Editing a nanobody against a bacterial NERD domain-containing protein

The nanobody covers a surface of this bacterial NERD domain-containing protein where strands meet helices and a neighbouring loop. Nonpolar side chains lie there among arginines and other polar residues. All structures and changes in binding described here come from computation, not experiment.

Target sequence: MKVQADGFEFEFPGALDAFIFDDKVAASPRFHGLSHAMKAVDLVVELPADTLFIEVKDFHAPDDYDFRSVLPGDERNVRRQRLNHLRDVLVHKFRDTWLYRWAEREAETPDKPVRYLCLLTLDNGLLGVVNKELRRSLPLQPAGPRWQRPLGQSCVVLNPQRWSTAFPAWTLRRA

Starting nanobody: DVQLQASGGGSVQAGGSLRLSCVASQNLNNDYVLGWYRQVPGSQRERVALIILESTLYAGSVEGRFTISRDNAKNSIYLQMNNLKPEDSAVYYCRAATKGDYWGQGTQVTVSS

Predicted starting complex, target first:
């Protein structure tokens, strides 16, 4: 199955379904209907054994947050503020998508493991910084005596090169 | 070039445990995608577990039973396999990939009923 998000084309051989989740066209059969306060990941892919939530962030696109200006020459607090904002956006996209998918499923439908893949067009050094912040903040397996179930099984942060290395069967190219 | 030496395979009854080891010829920094794959004769290698940066990713069939880890001081990657099933029987290969793509020689795991 082929699907496009944020200037990238993905191919998922063997997927049961692959679709744009953040579809804002009200007439679309896949329109999610979420309020302006909720966020959504770009893509959902249904595999035989698990579900992928995929967020795509191309920092070279004209409308995207320019994370590259956090590099040398920026004040440290500006860099931290931009990192915190990106982290919060990624966390909210996972959390709100999870809630919507839970609300739309029939009660008897068995849960599949959810895996969060964040495709960010950042170099490996900056990608590592984002990964560390996201791992600390993402509520996959919340600690504490009230939590009986994980919200997701894993989260990985990748750039296009690492995606191709990790998932050669899931082809990725710029559209 | 990175050379990888896999070991720790063997025969075990269903429900048993094994720990696979993979020793690298040099340090593996966070730029490497590290992993374990498995192959049954006549099939393609399938992804079992990955480490990307410090995050882990597992195949659904092994989730909760297998744990991938690394020890940078020993240049080693491990796969702890618990509650083994006959369908886990395969040759297991470790992988380290960045620009180059390096594989271990494989270690056989056989799980009997």
């Amino acid at each position: 199955m082929k699907v496009q998000a944020d200037g990238f084309e993905f191919e998922f051989p063997g997927a049961l379904d692959a679709f744009i989740f953040d579809d804002k066209v009200a007439a679309s059969p896949r329109f999610h209907g979420l309020s302006h306060a909720m966020k959504a990941v770009d893509l959902v892919v249904e595999l035989p054994a698990d579900t992928l939530f995929i967020e795509v962030k191309d920092f070279h696109a004209p409308d995207d947050y320019d994370f590259r200006s956090v590099l040398p020459g920026d004040e440290r607090n500006v860099r931290r503020q931009r990192l915190n904002h990106l982290r919060d956006v990624l966390v909210h996209k996972f959390r709100d998508t999870w809630l919507y998918r839970w609300a739309e499923r029939e009660a008897e439908t068995p849960d599949k493991p959810v895996r969060y893949l964040c495709l960010l067009t950042l170099d490996n050094g900056l990608l590592g910084v984002v990964n560390k912040e996201l791992r600390r903040s993402l509520p996959l397996q919340p600690a504490g005596p009230r939590w009986q179930r994980p919200l997701g099984q894993s989260c990985v942060v990748l750039n296009p090169q690492r995606w191709s290395t990790a998932f050669p069967a899931w082809t990725l190219r710029r559209a | 070039d990175v050379q990888l030496q896999a070991s720790g395979g063997g025969s075990v009854q269903a429900g048993g445990s094994l720990r696979l080891s993979c020793v690298a010829s040099q340090n593996l920094n966070n730029d490497y995608v590290l992993g374990w794959y498995r192959q049954v004769p006549g099939s393609q290698r399938e992804r079992v577990a990955l480490i990307i940066l410090e995050s882990t990713l597992y195949a659904g069939s092994v989730e909760g039973r297998f744990t991938i880890s690394r020890d940078n001081a020993k240049n080693s990657i491990y796969l702890q396999m618990n509650n083994l099933k006959p369908e886990d029987s395969a040759v297991y290969y470790c992988r380290a990939a960045t620009k180059g793509d390096y594989w271990g020689q494989g270690t056989q795991v056989t799980v009997s009923s």

Numbering is sequential along each chain, with no antibody scheme applied. Edited residues always belong to the binder, and the partners they touch belong to the target. Each round modifies the running best, initially the starting nanobody, and is compared with it.

Round 1. Three edits come together: asparagine in place of Ser55, serine in place of Leu57 and arginine in place of Ala97. In CDR2, Ser55 hydrogen-bonds to Asn131 and the Cys155 backbone, while Leu57 rests against Arg115, Val156 and Phe167. Ala97, in CDR3, grazes Thr165. Predicted affinity falls sharply, and the edits are dropped. The variant has no reliable placement on the target, and no single edit can be blamed.

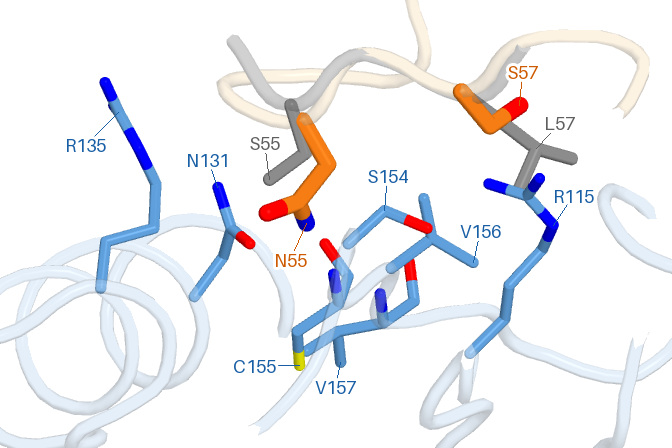
Asparagine 55 and serine 57 laid onto the earlier pose near target Arg115, Asn131 and Val156, with old side chains gray, new ones orange and target residues blue. In every panel, a dashed line is a polar contact in that particular model; the text goes by what most predictions agree on, which may be fewer bonds.

Round 2. Methionine goes in place of Leu57, the neighbour of Arg115, Val156 and Phe167. The variant outperforms in silico and becomes the running best. Met57 keeps contact with Arg115 and Phe167, and the binder's Leu50 now meets Phe167 too. A flexible, unbranched side chain probably settles more easily into this nonpolar patch.

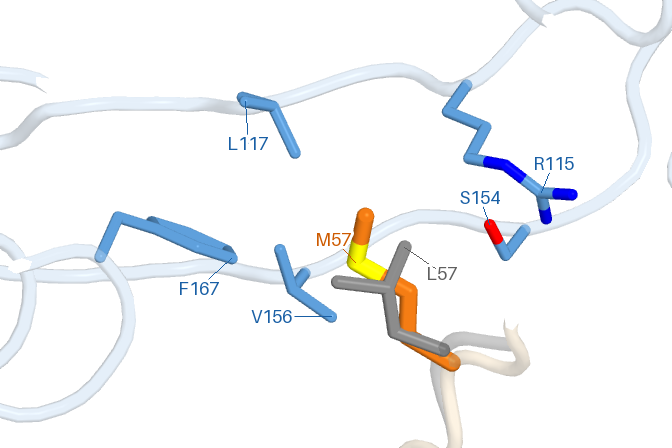
Methionine in place of Leu57, with target Arg115, Val156 and Phe167.

Round 3. Next is phenylalanine in place of Ser55, which hydrogen-bonds to Asn131. Predicted binding is weaker, so serine stays. The ring spreads over Arg115, Leu117 and Ser154 through Val156, but cannot make the hydrogen bond, and the binder's Arg47 leaves the target's Phe167. The added packing apparently does not repay these losses.

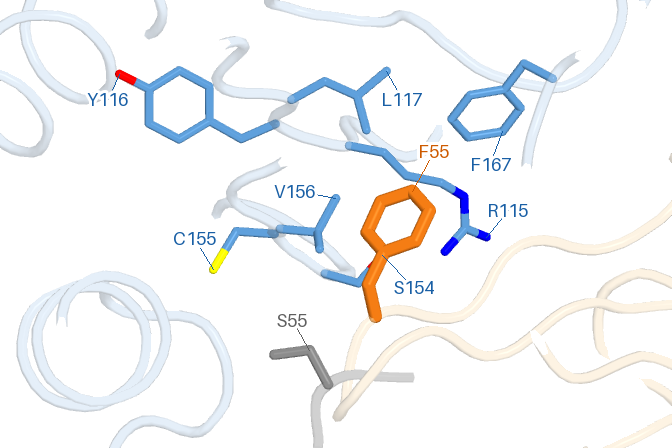
Phenylalanine in place of Ser55, with target Arg115, Leu117, Cys155 and Val156.

Round 4. This round puts aspartate in place of Leu53, a CDR2 residue lying against Leu127, Gly128, Asn131 and Arg162. The edit is predicted to be beneficial and is carried forward. Asp53 only brushes those same residues, so direct contacts do not explain the gain. A short acidic side chain may suit the partly polar surroundings near the positive Arg162.

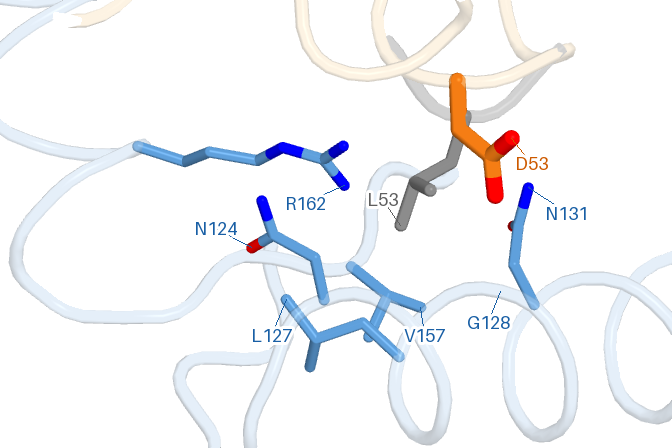
Aspartate in place of Leu53, with target Leu127, Gly128, Asn131 and Arg162.

Round 5. In CDR1, isoleucine goes in place of Val33, which touches Thr165 and Ala166. The edit is predicted to be neutral and is not kept. Ile33 additionally reaches Arg162, whose salt bridge shifts from the binder's Asp31 to its Asp53. Gains and losses may cancel.

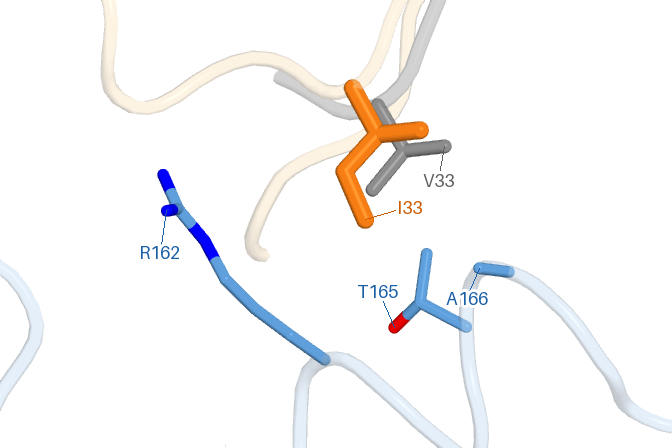
Isoleucine in place of Val33, with target Arg162, Thr165 and Ala166.

Round 6. The edit is histidine in place of Arg95, the CDR3 residue that hydrogen-bonds to the Thr165 backbone. It is predicted to be strongly deleterious, and arginine remains. His95 makes no lasting contact, probably because it is too short. The binder's Thr98 gains a backbone hydrogen bond to Thr165, which seems a poor substitute.

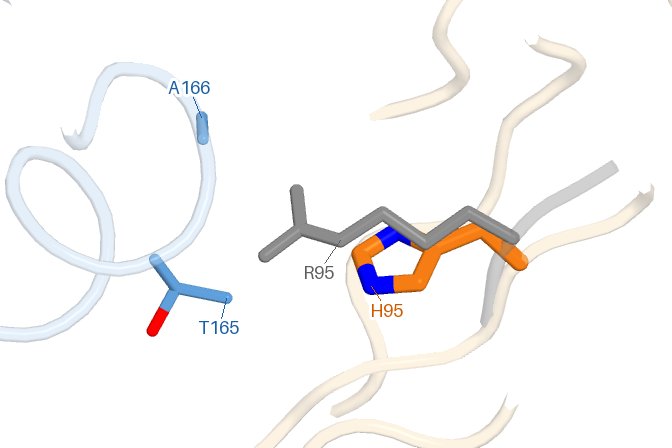
Histidine in place of Arg95, with target Thr165 and Ala166.

Round 7. Phenylalanine goes in place of Leu50, a CDR2 residue in contact with Phe167. The variant underperforms in silico and is set aside. Phe50 touches Val156 and Ala166 as well as Phe167, so the contacts offer no clear cause. A rigid ring may fit this space less comfortably than leucine.

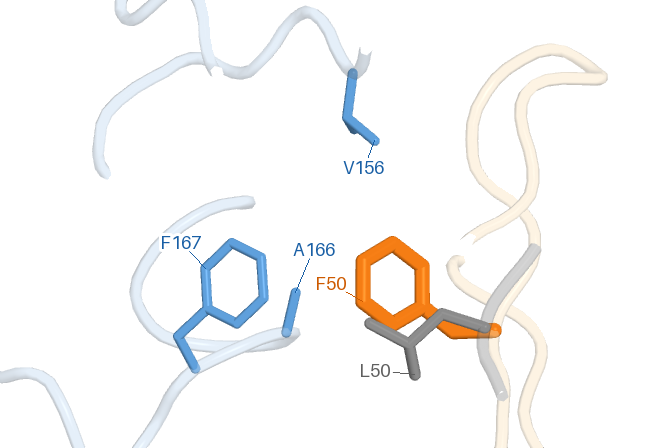
Phenylalanine in place of Leu50, with target Val156, Ala166 and Phe167.

Round 8. Histidine is tried in place of Ser55, the hydrogen-bond partner of Asn131. Predicted binding is much weaker, and the running best stands. His55 bonds to Asn131 and the Cys155 backbone, yet the binder's Met57 loses Arg115 and Val156, and its Leu50 loses Phe167. Together with round 3, this suggests that a ring here disturbs neighbouring contacts, even when it can hydrogen-bond.

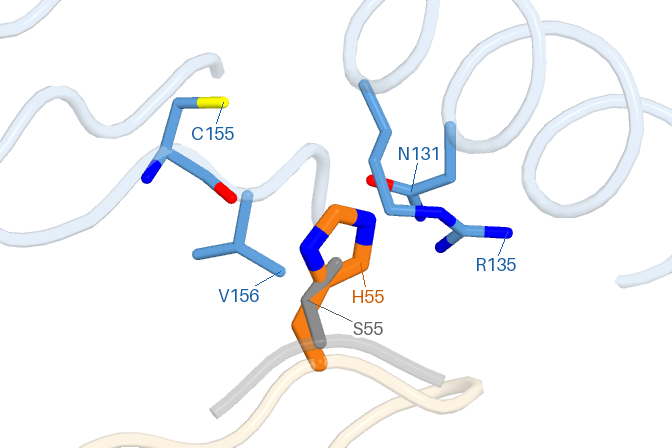
Histidine in place of Ser55, with target Asn131, Arg135, Cys155 and Val156.

Round 9. This variant has leucine in place of Met57, arginine in place of Ala97 and tyrosine in place of Gly100. In the running best, Met57 lies against Arg115, Leu117, Val156 and Phe167, Ala97 skims Thr165, and Gly100 has no regular partner. The combination is expected to reduce affinity greatly and is discarded. Leu57 retains only Val156 and Phe167, Arg97 leans on Thr165, and Tyr100 finds no stable contact. Round 2 suggests that leucine contributes to the loss, but the CDR3 edits may too.

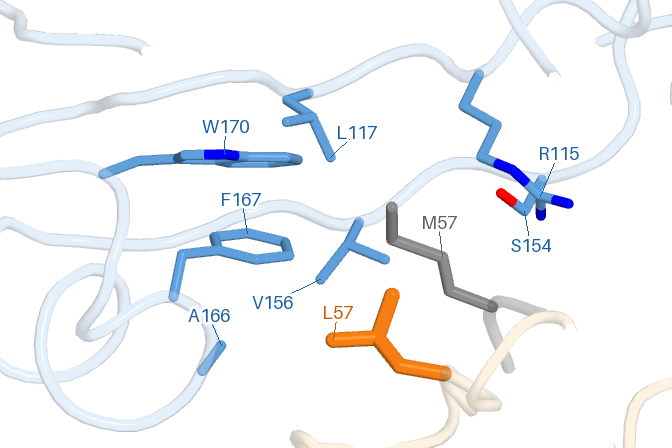
Leucine in place of Met57, with target Arg115, Leu117, Val156 and Phe167.

Round 10. Glutamate goes in place of Asp53, which lightly touches Leu127, Gly128, Asn131 and Arg162. Predicted affinity falls, so aspartate is retained. Glu53 forms a salt bridge with Arg162, while the binder's Met57 loses Leu117. Since aspartate is predicted to beat both leucine and glutamate, shortness may matter more than direct charge pairing.

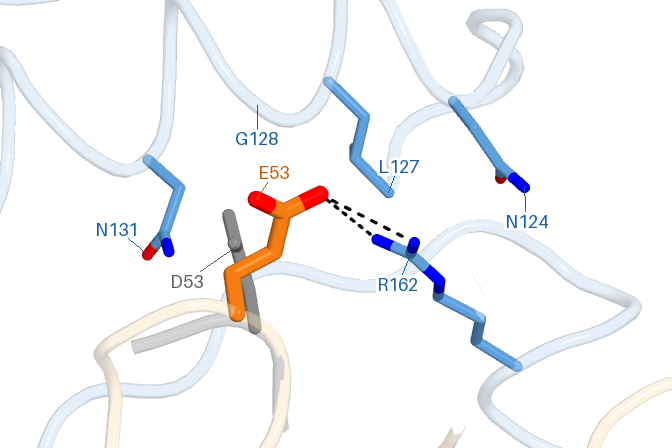
Glutamate in place of Asp53, with target Leu127, Asn131 and Arg162.

Round 11. Here tyrosine stands in place of Arg95, which bonds to the Thr165 backbone. The variant underperforms badly in silico and goes no further. It cannot be positioned with confidence. As with histidine, a ring probably cannot reproduce arginine's long, flexible reach to the backbone.

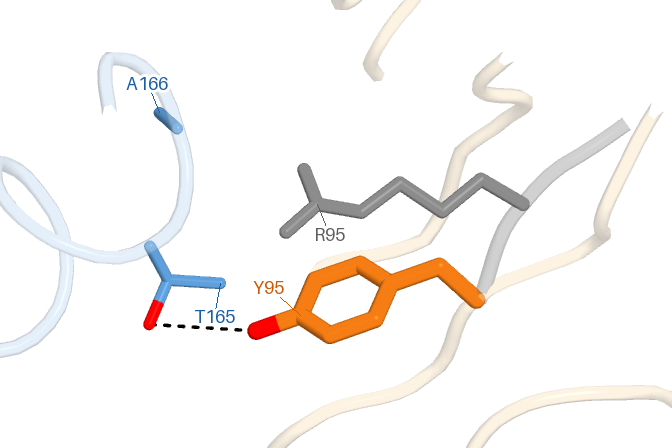
Tyrosine in place of Arg95, with target Thr165 and Ala166.

Round 12. The edits are asparagine in place of Ile52, asparagine in place of Thr56 and isoleucine in place of Arg95. Ile52 sits against Val156 and Leu158, Thr56 brushes Ser154 and Val156, and Arg95 bonds to the Thr165 backbone. Predicted affinity falls steeply, and none is kept. No dependable binding arrangement emerges. Losing Arg95 could suffice, given rounds 6 and 11, so the cost of making position 52 polar remains unknown.

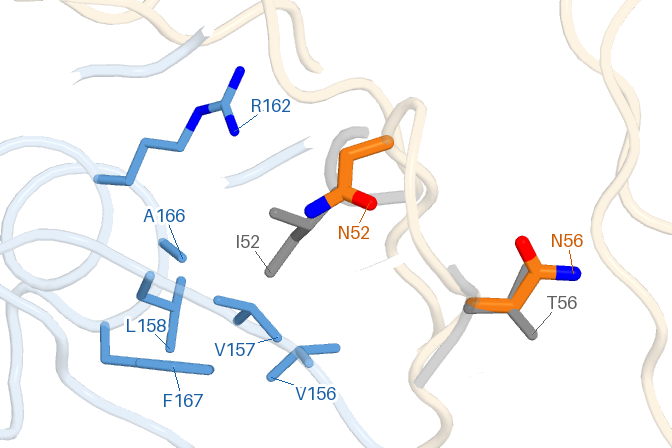
Asparagines 52 and 56 laid onto the earlier pose, with target Val156, Leu158 and Phe167.

Round 13. Serine goes in place of Asn30, a CDR1 residue whose backbone hydrogen-bonds to Arg162. Predicted binding is essentially unchanged, and the running best keeps asparagine. Ser30 makes the same bond, which likely explains the tolerance, since the side chain takes no part in it.

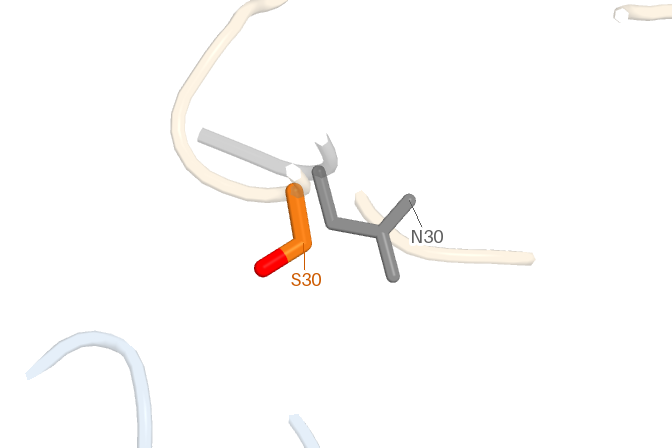
Serine in place of Asn30, with no target residue near enough to be drawn.

Round 14. This round combines aspartate in place of Asn30, alanine in place of Val33 and aspartate in place of Thr98. Asn30 bonds to Arg162 through its backbone, Val33 contacts Thr165 and Ala166, and Thr98 just reaches Thr165. The set is predicted to be highly deleterious and is dropped. The binder's placement becomes uncertain. Lost packing at 33 or the added negative charges could be responsible, but these are not separated.

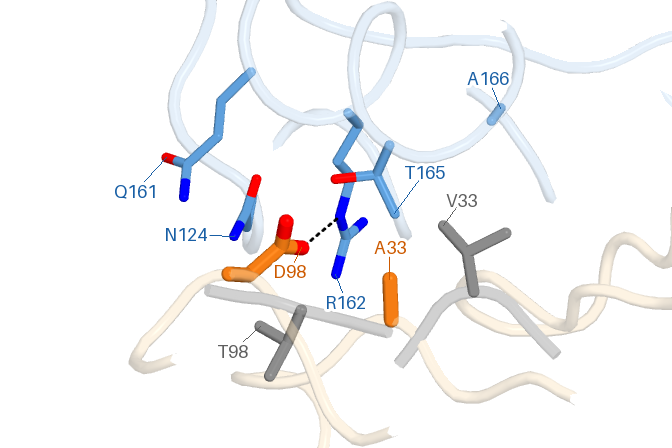
Aspartate in place of Thr98 and alanine in place of Val33, with target Arg162, Thr165 and Ala166.

Round 15. Tryptophan goes in place of Tyr58, a CDR2 residue whose backbone hydrogen-bonds to Arg115. Predicted affinity holds about level, and the edit is not adopted. Trp58 preserves the bond and adds no contact, suggesting that neither ring contributes much.

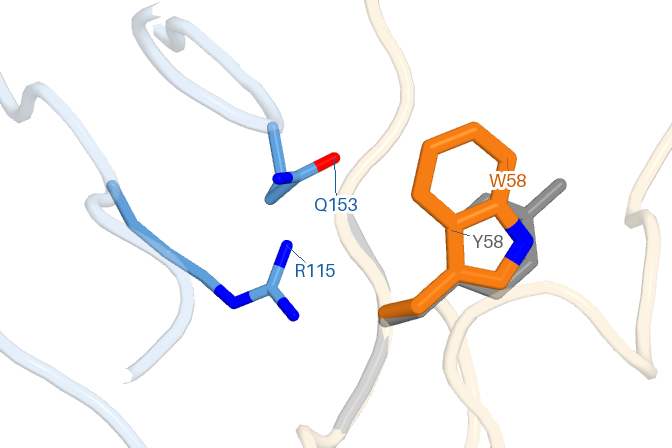
Tryptophan in place of Tyr58, with target Arg115 and Gln153.

Round 16. The variant carries serine in place of Asn30, isoleucine in place of Val33 and aspartate in place of Tyr58. The backbones of Asn30 and Tyr58 bond to Arg162 and Arg115 respectively, and Val33 touches Thr165 and Ala166. Predicted affinity rises, and all three are kept. Both backbone bonds survive, and Ile33 meets Arg162 and Thr165. Asp58 adds a salt bridge to Arg115, while the binder's Glu63 and Asp31 lose theirs to Arg115 and Arg162. The first two edits are each predicted to be neutral alone, which hints at Asp58, but it is never tested alone and the gain belongs to the combination.

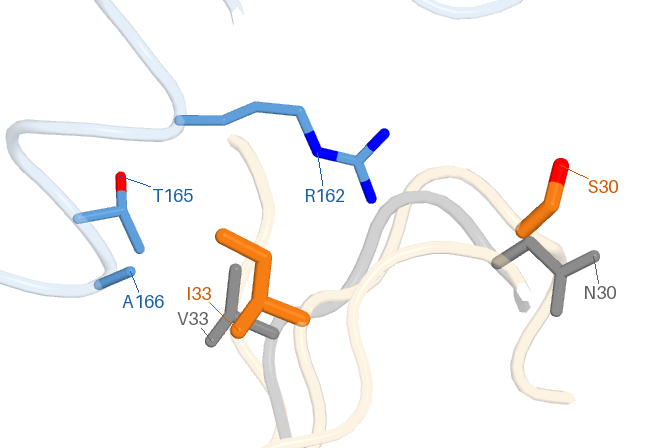
Isoleucine in place of Val33 and serine in place of Asn30, with target Arg162, Thr165 and Ala166.

The round 16 design is the overall best, differing from the start by Ser30, Ile33, Asp53, Met57 and Asp58. Its interface is modelled with confidence, and its predicted binding is far stronger than the starting nanobody's.

Final nanobody: DVQLQASGGGSVQAGGSLRLSCVASQNLNSDYILGWYRQVPGSQRERVALIIDESTMDAGSVEGRFTISRDNAKNSIYLQMNNLKPEDSAVYYCRAATKGDYWGQGTQVTVSS

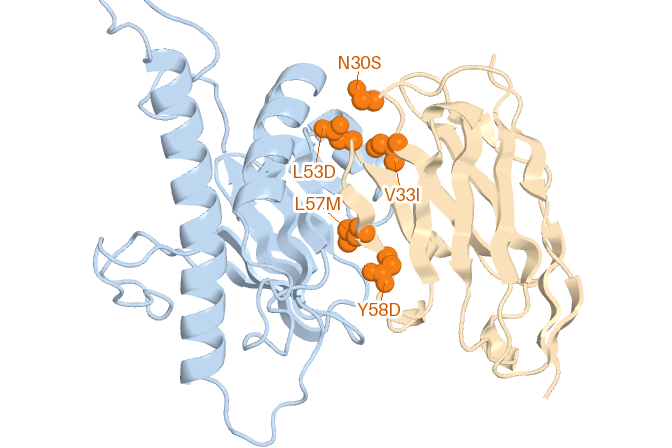
The final complex, with the target pale blue, the binder pale orange and side chains that differ from the start as orange spheres.

The predictions favor a binder that covers the target's Val156, Leu158 and Phe167 with aliphatic side chains: leucine at 50, isoleucine at 52 and flexible methionine at 57. They favor a small serine at 55 for the target's Asn131, a short aspartate at 53, and arginine at 95 to reach the target's Thr165 backbone, with valine or isoleucine at 33 alongside. Acidic binder residues at 54 and 58 pair with the target's Arg135 and Arg115, though neither is tested alone. Positions 30 and 58 bond through their backbones and tolerate some variation. The predictions argue against rings at 50 and 55, longer side chains at 53, and replacing Arg95. On this surface, extra contacts often accompany weaker predicted binding, so each should be weighed against what its neighbours lose.